User: A tryptophan sits in the middle of the site I'm looking at, on ribonuclease VapC, the toxin half of a bacterial toxin-antitoxin pair. The binder is an 82-residue minibinder. Here are both chains.
Target, ribonuclease VapC: MTHGVDTDFLVAVEIRDHPFHRGADQLLTRLLRDGHDLAVAPQTLAEFIHVVTDAKRMPQPLSISEAIQKAENWWHAVEVQRVFPDGQVVNDFLGWLASHHLGRKRLLDTMLASTFKHAGVMRLITNNERDYAVFGCFEIVTYGS
Starting binder: RRREYYGFVARQLARAARRGYRFLIFLDDPDDPDKRALGAAINAGDEAATRRLMERFVEDPRYDEDLEFLERAFRRYLARAQ

Predicted structure:
Amino acid sequence: MTHGVDTDFLVAVEIRDHPFHRGADQLLTRLLRDGHDLAVAPQTLAEFIHVVTDAKRMPQPLSISEAIQKAENWWHAVEVQRVFPDGQVVNDFLGWLASHHLGRKRLLDTMLASTFKHAGVMRLITNNERDYAVFGCFEIVTYGS
Amino acid sequence: RRREYYGFVARQLARAARRGYRFLIFLDDPDDPDKRALGAAINAGDEAATRRLMERFVEDPRYDEDLEFLERAFRRYLARAQ
Repeated sequence: MTHGVDTDFLVAVEIRDHPFHRGADQLLTRLLRDGHDLAVAPQTLAEFIHVVTDAKRMPQPLSISEAIQKAENWWHAVEVQRVFPDGQVVNDFLGWLASHHLGRKRLLDTMLASTFKHAGVMRLITNNERDYAVFGCFEIVTYGS
Repeated sequence: RRREYYGFVARQLARAARRGYRFLIFLDDPDDPDKRALGAAINAGDEAATRRLMERFVEDPRYDEDLEFLERAFRRYLARAQ
């Protein structure tokens, strides 16, 4: 089964000092050993690079070159299905913002959720369970509690 | 037989990486620096380093499940490389 991932999961996997690193790594390894795949959207790679290079967020920020290398590894991984937003995804994204009264802090995760829904990716790996549960169509797998 | 097979797998994983494919199997394993080194060698397309590290895994029963995991990664590559 294909599992959608968000930016926080990529950061947790890639940053060894991250508080959820061990849980994210164990979950990823278990899923891949069991024959599951991951779904990655292109906007998540951009957000990943933005987060891990930000000295305000990271005690030891990656260089831009290091972050690009890690993003390329995810994008070209044989375990990764690439998923892309299209016009119908945008319609659903805008509709979800309106119907659930979601504000400016919910733009990126709602676009991601609508991208996964349209790709048939109905299982998500995220510690932001409440944020994705509101859409009512995903099974949530967490990696740190 | 077993050593020869995983030598073939090592060669194919390194070739896959030189063709632009990547593998997630040993990203940041905090408990095993040899797994991390093997994952890095594979994704760098370094056939000699990949083979050398896999030979150590083949001789140590602790890594039997990791070798099966690597074989699964190779099968995923074959399914994608069309």
What holds them together before any mutation?

Model: The tryptophan is the target's Trp74, and the binder's Leu24 packs against it. Leu24 belongs to a loop, residues 21 to 31, that runs along the target's 73–79 stretch. The binder's helix 4 adds Phe69 against the target's Leu32 and Arg33, and Arg76 in a salt bridge with the target's Asp37. Nobody has measured binding here: the structures and the effects I describe all come from a structure prediction model. Each candidate is built on the incumbent, the best design so far, and compared with it.

User: Start with the loop. Does histidine in place of Tyr21, together with lysine in place of Phe23, compromise predicted recognition of the target?

Model: Yes, recognition is predicted to be badly compromised, and the starting design remains the incumbent. Tyr21 and Phe23 both pack on the target's Val78. With the two mutations, the model can't place either new side chain with confidence. Swapping aromatic surface for more polar groups beside a valine is a plausible cause, but the pair can't be split into individual effects.

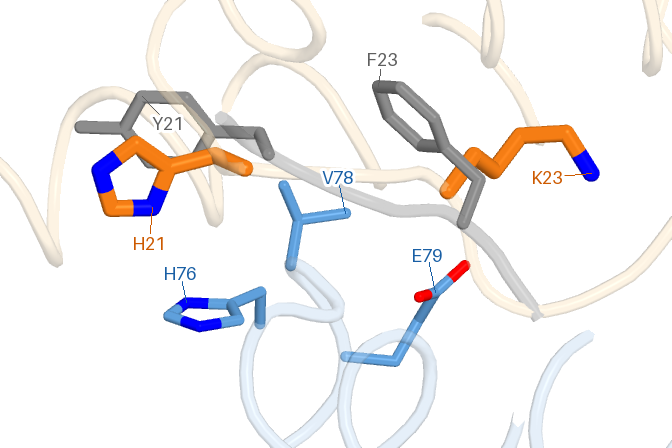
Histidine in place of Tyr21 and lysine in place of Phe23, near the target's His76, Val78 and Glu79; the old side chains are gray, the new ones orange and the target's residues blue. The close-ups each come from a single predicted structure, whose polar contacts are dashed; the text goes by what most predictions agree on, which may be fewer bonds.

User: Quick sanity check on isoleucine in place of Phe69, in helix 4: predicted gain, loss or wash?

Model: A wash, as modelled, so the incumbent stays. Phe69 packs on the target's Leu32 and Arg33, and Ile69 does the same. Nearby, the binder's Asp66 loses its salt bridge with the target's Arg33, while Pro30 picks up packing on the target's Arg22 and Asp25. Probably a nonpolar side chain is enough here, aromatic or not.

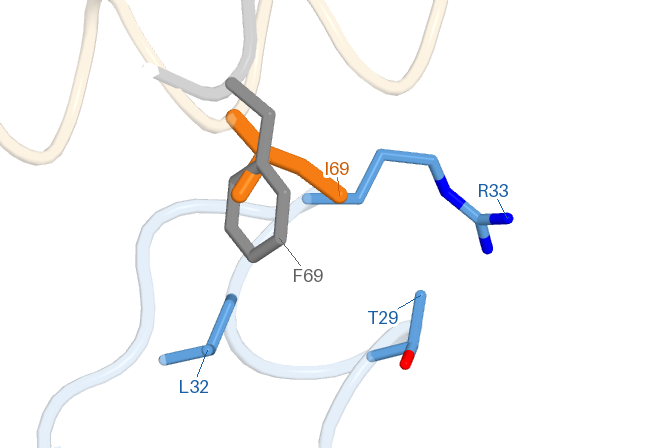
Isoleucine in place of Phe69, with the target's Thr29, Leu32 and Arg33.

User: Back to the loop, with a single mutation. Does the candidate with arginine in place of Phe23 outperform the incumbent in predicted binding?

Model: No, it is expected to underperform by a wide margin. Phe23's packing on the target's Val78 gives way to an arginine with no dependable placement. A charged side chain has little to gain from a valine, which is the likely reason. This time Tyr21 is untouched, so the predicted loss belongs to position 23 alone.

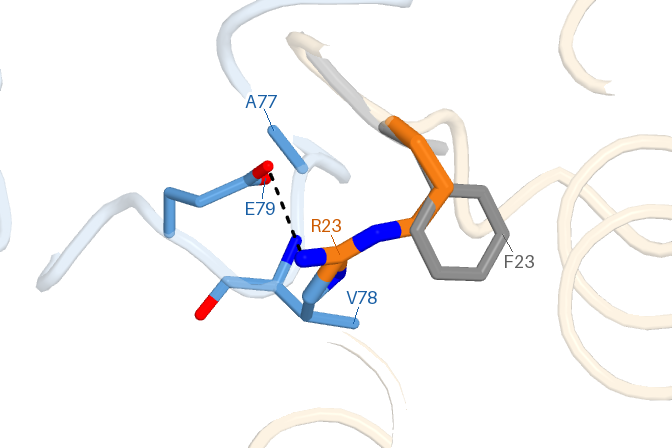
Arginine in place of Phe23, with the target's Ala77, Val78 and Glu79.

User: Would you tell me how predicted binding shifts, if at all, with asparagine in place of Leu24 plus lysine in place of Arg76?

Model: It shifts sharply downward in the model, and the incumbent holds. Leu24, in the loop, packs on the target's Trp74, Ala77 and Glu79, and its backbone hydrogen-bonds to Glu79. Arg76, in helix 4, has its salt bridge with Asp37, a hydrogen bond to the backbone of His36, and packing on Val78 and Glu79. Neither replacement is placed reliably. Asparagine is a poor stand-in for a nonpolar side chain, but this candidate can't say how much each mutation costs.

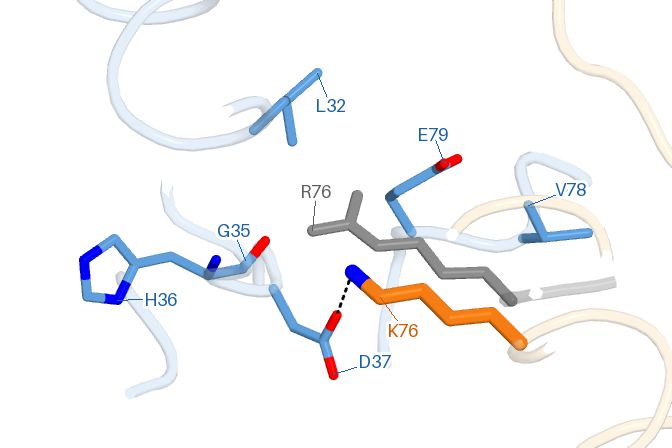
Lysine in place of Arg76, with the target's Leu32, Gly35, His36, Asp37, Val78 and Glu79.

User: Statement: alanine in place of Gly39, in helix 2, would impair recognition of the target. True?

Model: Not true; recognition is predicted to stay steady, and the incumbent is unchanged. Neither Gly39 nor Ala39 keeps a lasting contact with the target, so a small added methyl group probably has nothing there to help or disturb.

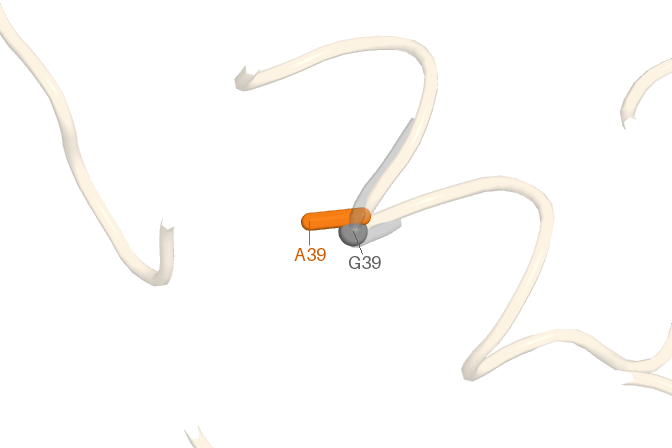
Alanine in place of Gly39, where no target residue is close enough to be drawn.

User: Does asparagine in place of Leu27, combined with arginine in place of Phe69, compromise predicted recognition?

Model: Yes, recognition is predicted to be compromised, clearly though not drastically. Leu27, in the loop, only grazes the target's Val13, Glu14 and Trp74; Asn27 grazes Glu14 alone. At 69, packing on Leu32 disappears and only Arg33 is still touched. Placing a positive charge beside the target's Arg33 may be part of the trouble, but the two mutations aren't separated. The incumbent stays.

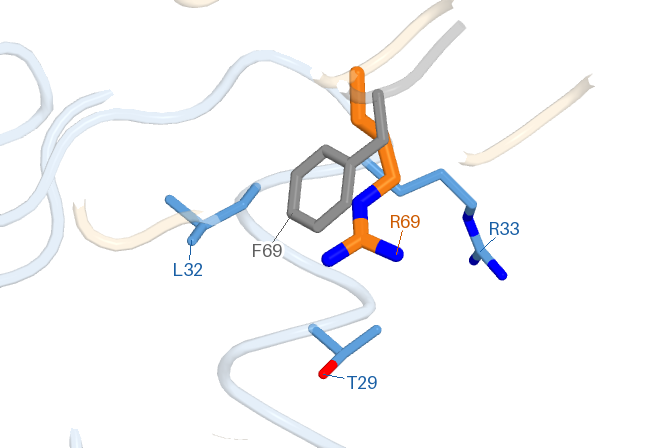
Arginine in place of Phe69, with the target's Thr29, Leu32 and Arg33.

User: Quick check on glutamine in place of Leu24, on its own: gain, loss or wash?

Model: A loss, and a large one by the model's reckoning. The packing on the target's Trp74, Ala77 and Glu79 is no longer predicted with any confidence, nor is the backbone hydrogen bond to Glu79. Glutamine is similar in length to leucine but polar, so polarity is the likelier culprit. The incumbent keeps Leu24.

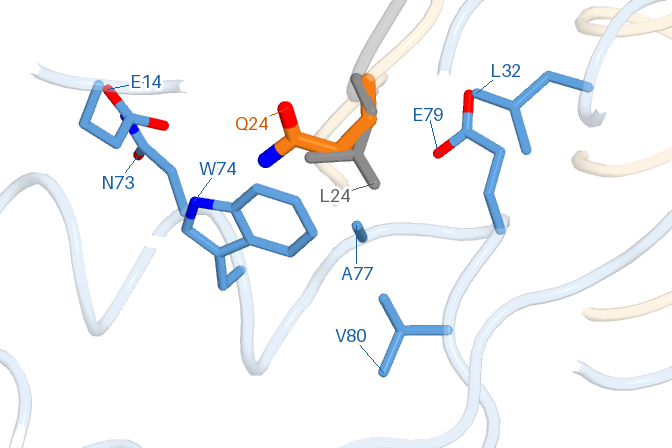
Glutamine in place of Leu24, with the target's Glu14, Leu32, Asn73, Trp74, Ala77, Glu79 and Val80.

User: And does glutamate in place of the binder's Arg22, also in the loop, outperform the incumbent in predicted binding?

Model: No, it is predicted to underperform badly. Arg22 hydrogen-bonds to the target's Asn73 and packs on Asn73 and His76. Glu22 packs on Asn73 and Ala77 instead, without that side-chain hydrogen bond. The backbone hydrogen bonds with His76 and Val78 survive, so they aren't sufficient by themselves. Reversing the charge is the probable problem. The incumbent is still the starting design.

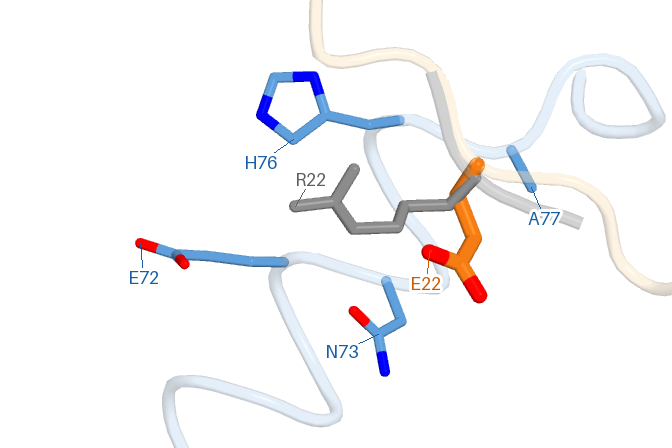
Glutamate in place of the binder's Arg22, with the target's Glu72, Asn73, His76 and Ala77.

User: Further along the loop, how does predicted binding shift, if at all, with asparagine in place of Asp28 and serine in place of Asp29?

Model: It shifts upward in the prediction, and this candidate becomes the incumbent, carrying Asn28 and Ser29 forward. Asp28 packs on the target's Arg16 and His21, while Asn28 keeps only His21. Residue 29 just grazes the target's Asp25 before and after. Removing negative charge near that aspartate may help, but the share of each mutation is unknown.

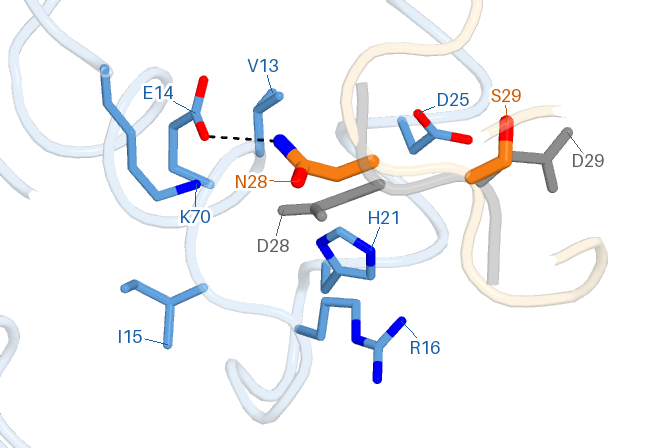
Asparagine in place of Asp28 and serine in place of Asp29, with the target's Val13, Glu14, Ile15, Arg16, His21, Asp25 and Lys70.

User: Statement: on this new incumbent, histidine in place of Arg72, in helix 4, would impair recognition. True?

Model: Not true; recognition is predicted to hold steady. Arg72 hydrogen-bonds to the backbone of the target's Arg33 and packs on that residue, whereas His72 has no lasting contact. Losing an arginine that sits beside another arginine may cost little. The incumbent keeps Arg72.

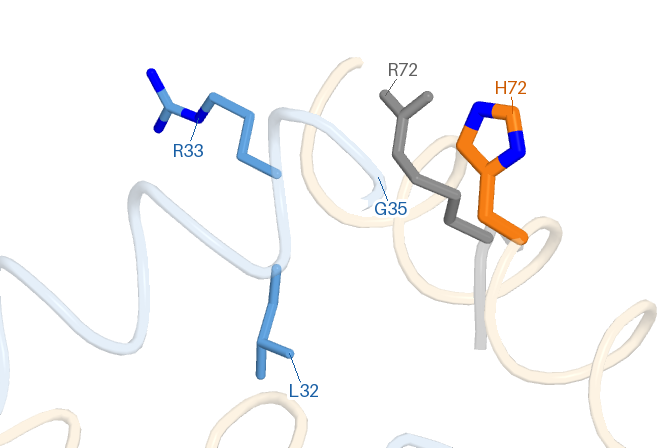
Histidine in place of Arg72, with the target's Leu32, Arg33 and Gly35.

User: Does tyrosine in place of Leu27 compromise predicted recognition?

Model: No, recognition is predicted to be unaffected, so Leu27 stays in the incumbent. Tyr27 does far more than the leucine, which merely brushes the target: it packs on and hydrogen-bonds to both Glu14 and Asn73. Meanwhile, the binder's Arg76 loses a hydrogen bond to the backbone of Leu32. The contacts don't really explain why the additions bring no net gain.

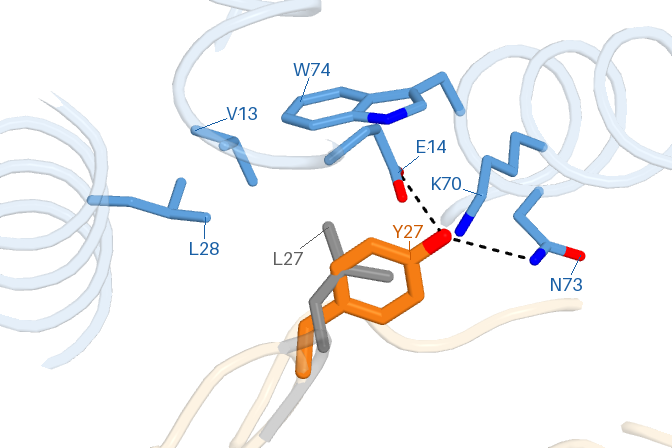
Tyrosine in place of Leu27, with the target's Val13, Glu14, Leu28, Lys70, Asn73 and Trp74.

User: Position 22 again. Tyrosine in place of the binder's Arg22: gain, loss or wash?

Model: A wash, according to the model. Tyr22 packs on the target's Asn73 and Ala77, where Arg22 uses Asn73 and His76, and the backbone hydrogen bonds with His76 and Val78 remain. Glu22 makes much the same contacts yet is predicted to do far worse, which suggests that negative charge, not the absence of arginine, is the problem here. The incumbent keeps Arg22.

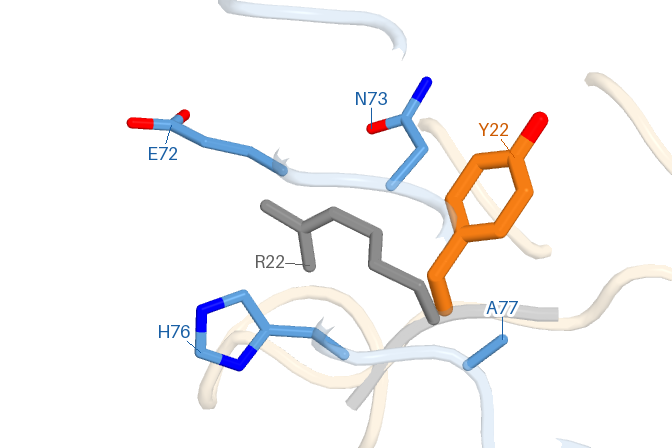
Tyrosine in place of the binder's Arg22, with the target's Glu72, Asn73, His76 and Ala77.

User: Does glutamine in place of Leu27 outperform the incumbent?

Model: Yes, it is predicted to outperform, and Gln27 joins Asn28 and Ser29 in the new incumbent. The contacts don't explain it: Leu27 lightly touches the target's Val13, Glu14 and Trp74, and Gln27 lightly touches only Asn73. The binder's Glu65 also trades its salt bridge with Arg33 for a backbone hydrogen bond to the same residue.

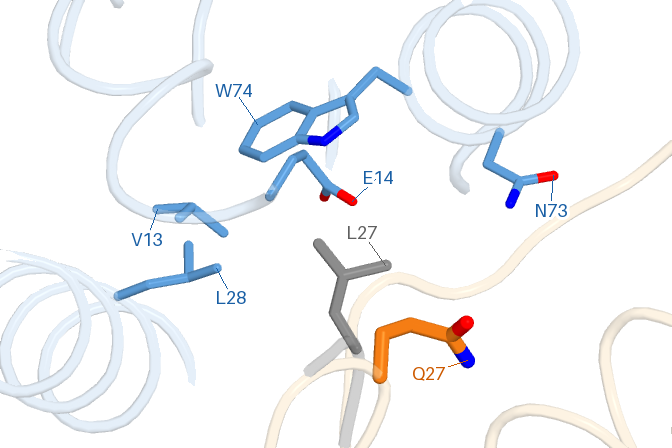
Glutamine in place of Leu27, with the target's Val13, Glu14, Leu28, Asn73 and Trp74.

User: How does predicted binding shift, if at all, with arginine in place of Leu24?

Model: It shifts far downward in the model, even though the local contacts look richer. Arg24 keeps the packing on the target's Trp74, Ala77 and Glu79 and the backbone hydrogen bond to Glu79, and adds a salt bridge with Glu14. Nearby, Asn28 loses its contacts with Val13 and His21. A charge in leucine's nonpolar role may cost more than the salt bridge returns. The incumbent is unchanged.

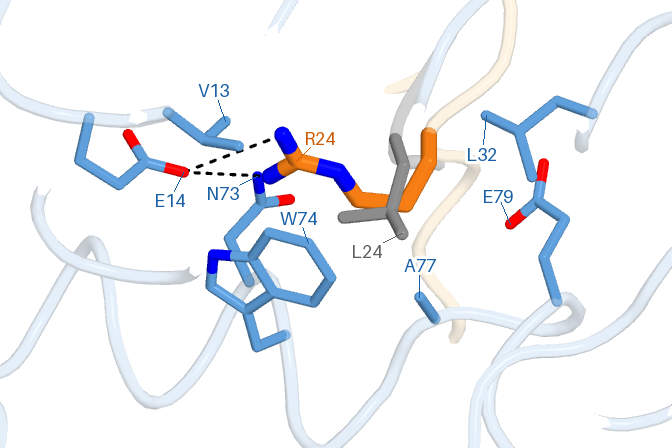
Arginine in place of Leu24, with the target's Val13, Glu14, Leu32, Asn73, Trp74, Ala77 and Glu79.

User: Statement: histidine in place of Arg72, now alongside Gln27, would impair recognition. True?

Model: Not true; recognition is predicted to improve, and His72 enters the incumbent. Arg72 hydrogen-bonds to the backbone of the target's Arg33 with the two like charges close together; His72 barely reaches that residue. Easing that repulsion may help, yet the same mutation is neutral without Gln27, so the benefit may depend on the background. Asn28 also gains a hydrogen bond to Glu14.

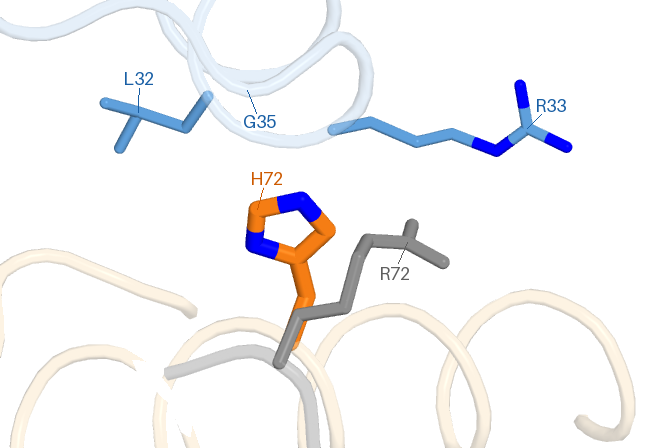
Histidine in place of Arg72, with the target's Leu32, Arg33 and Gly35.

User: Does phenylalanine in place of Leu24, with glycine in place of Pro30, compromise predicted recognition?

Model: Yes, it is predicted to be severely compromised. Phe24 keeps all of Leu24's contacts and adds Leu32. Pro30's packing on the target's Arg22 and Asp25 is replaced by backbone hydrogen bonds from Gly30 to Arg16 and Asp25. These contacts don't account for the drop, and the two mutations can't be told apart. The incumbent stands.

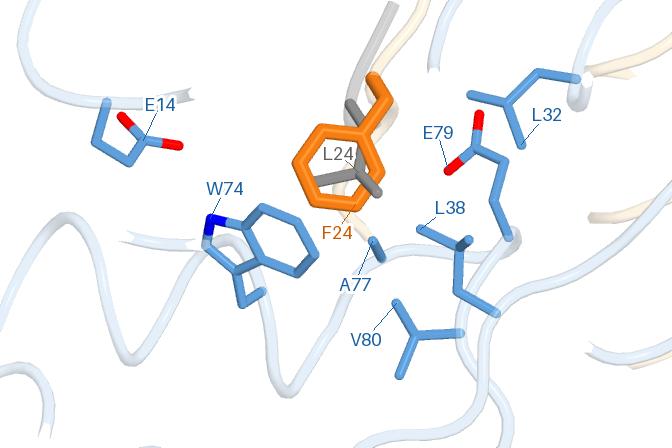
Phenylalanine in place of Leu24, with the target's Glu14, Leu32, Leu38, Trp74, Ala77, Glu79 and Val80.

User: So which design ends up best, and what does this target want from a binder?

Model: The best is the candidate with Gln27, Asn28, Ser29 and His72, predicted to bind far better than the starting design.
Final binder: RRREYYGFVARQLARAARRGYRFLIFQNSPDDPDKRALGAAINAGDEAATRRLMERFVEDPRYDEDLEFLEHAFRRYLARAQ

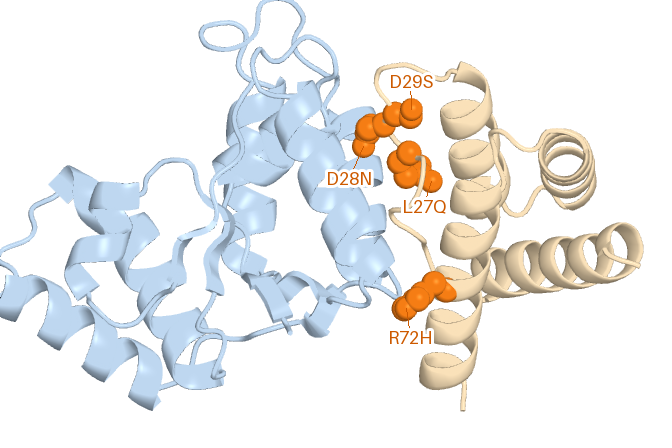
The whole final complex, with the target pale blue, the binder pale orange, and the side chains that differ from the start shown as orange spheres.

The predictions favor a nonpolar core in the loop. Position 24 wants leucine against the target's Trp74 and Ala77: glutamine and arginine each fail there alone, while asparagine and phenylalanine fail only in pairs. Position 23 wants phenylalanine on Val78, not a positive charge. Tyr21 shares that valine but is never tested alone. Position 22 accepts arginine or tyrosine, but not glutamate.

In helix 4, position 69 suits phenylalanine or isoleucine; arginine looks risky beside the target's Arg33, though it is tested only in a pair. Arg76 pairs with Asp37, and Arg80 hydrogen-bonds to the backbone of Val78 and Val80. Both look worth keeping, but Arg76 is changed only alongside Leu24, and Arg80 never.

The rim is more forgiving. Glutamine is favored at 27, where tyrosine is neutral. Uncharged polar residues are favored at 28 and 29 as a pair, and histidine at 72 is neutral or better. Above all, avoid polar or charged replacements for Leu24 and Phe23, and don't judge a candidate by its number of contacts: Arg24 gains a salt bridge and is still predicted to lose badly.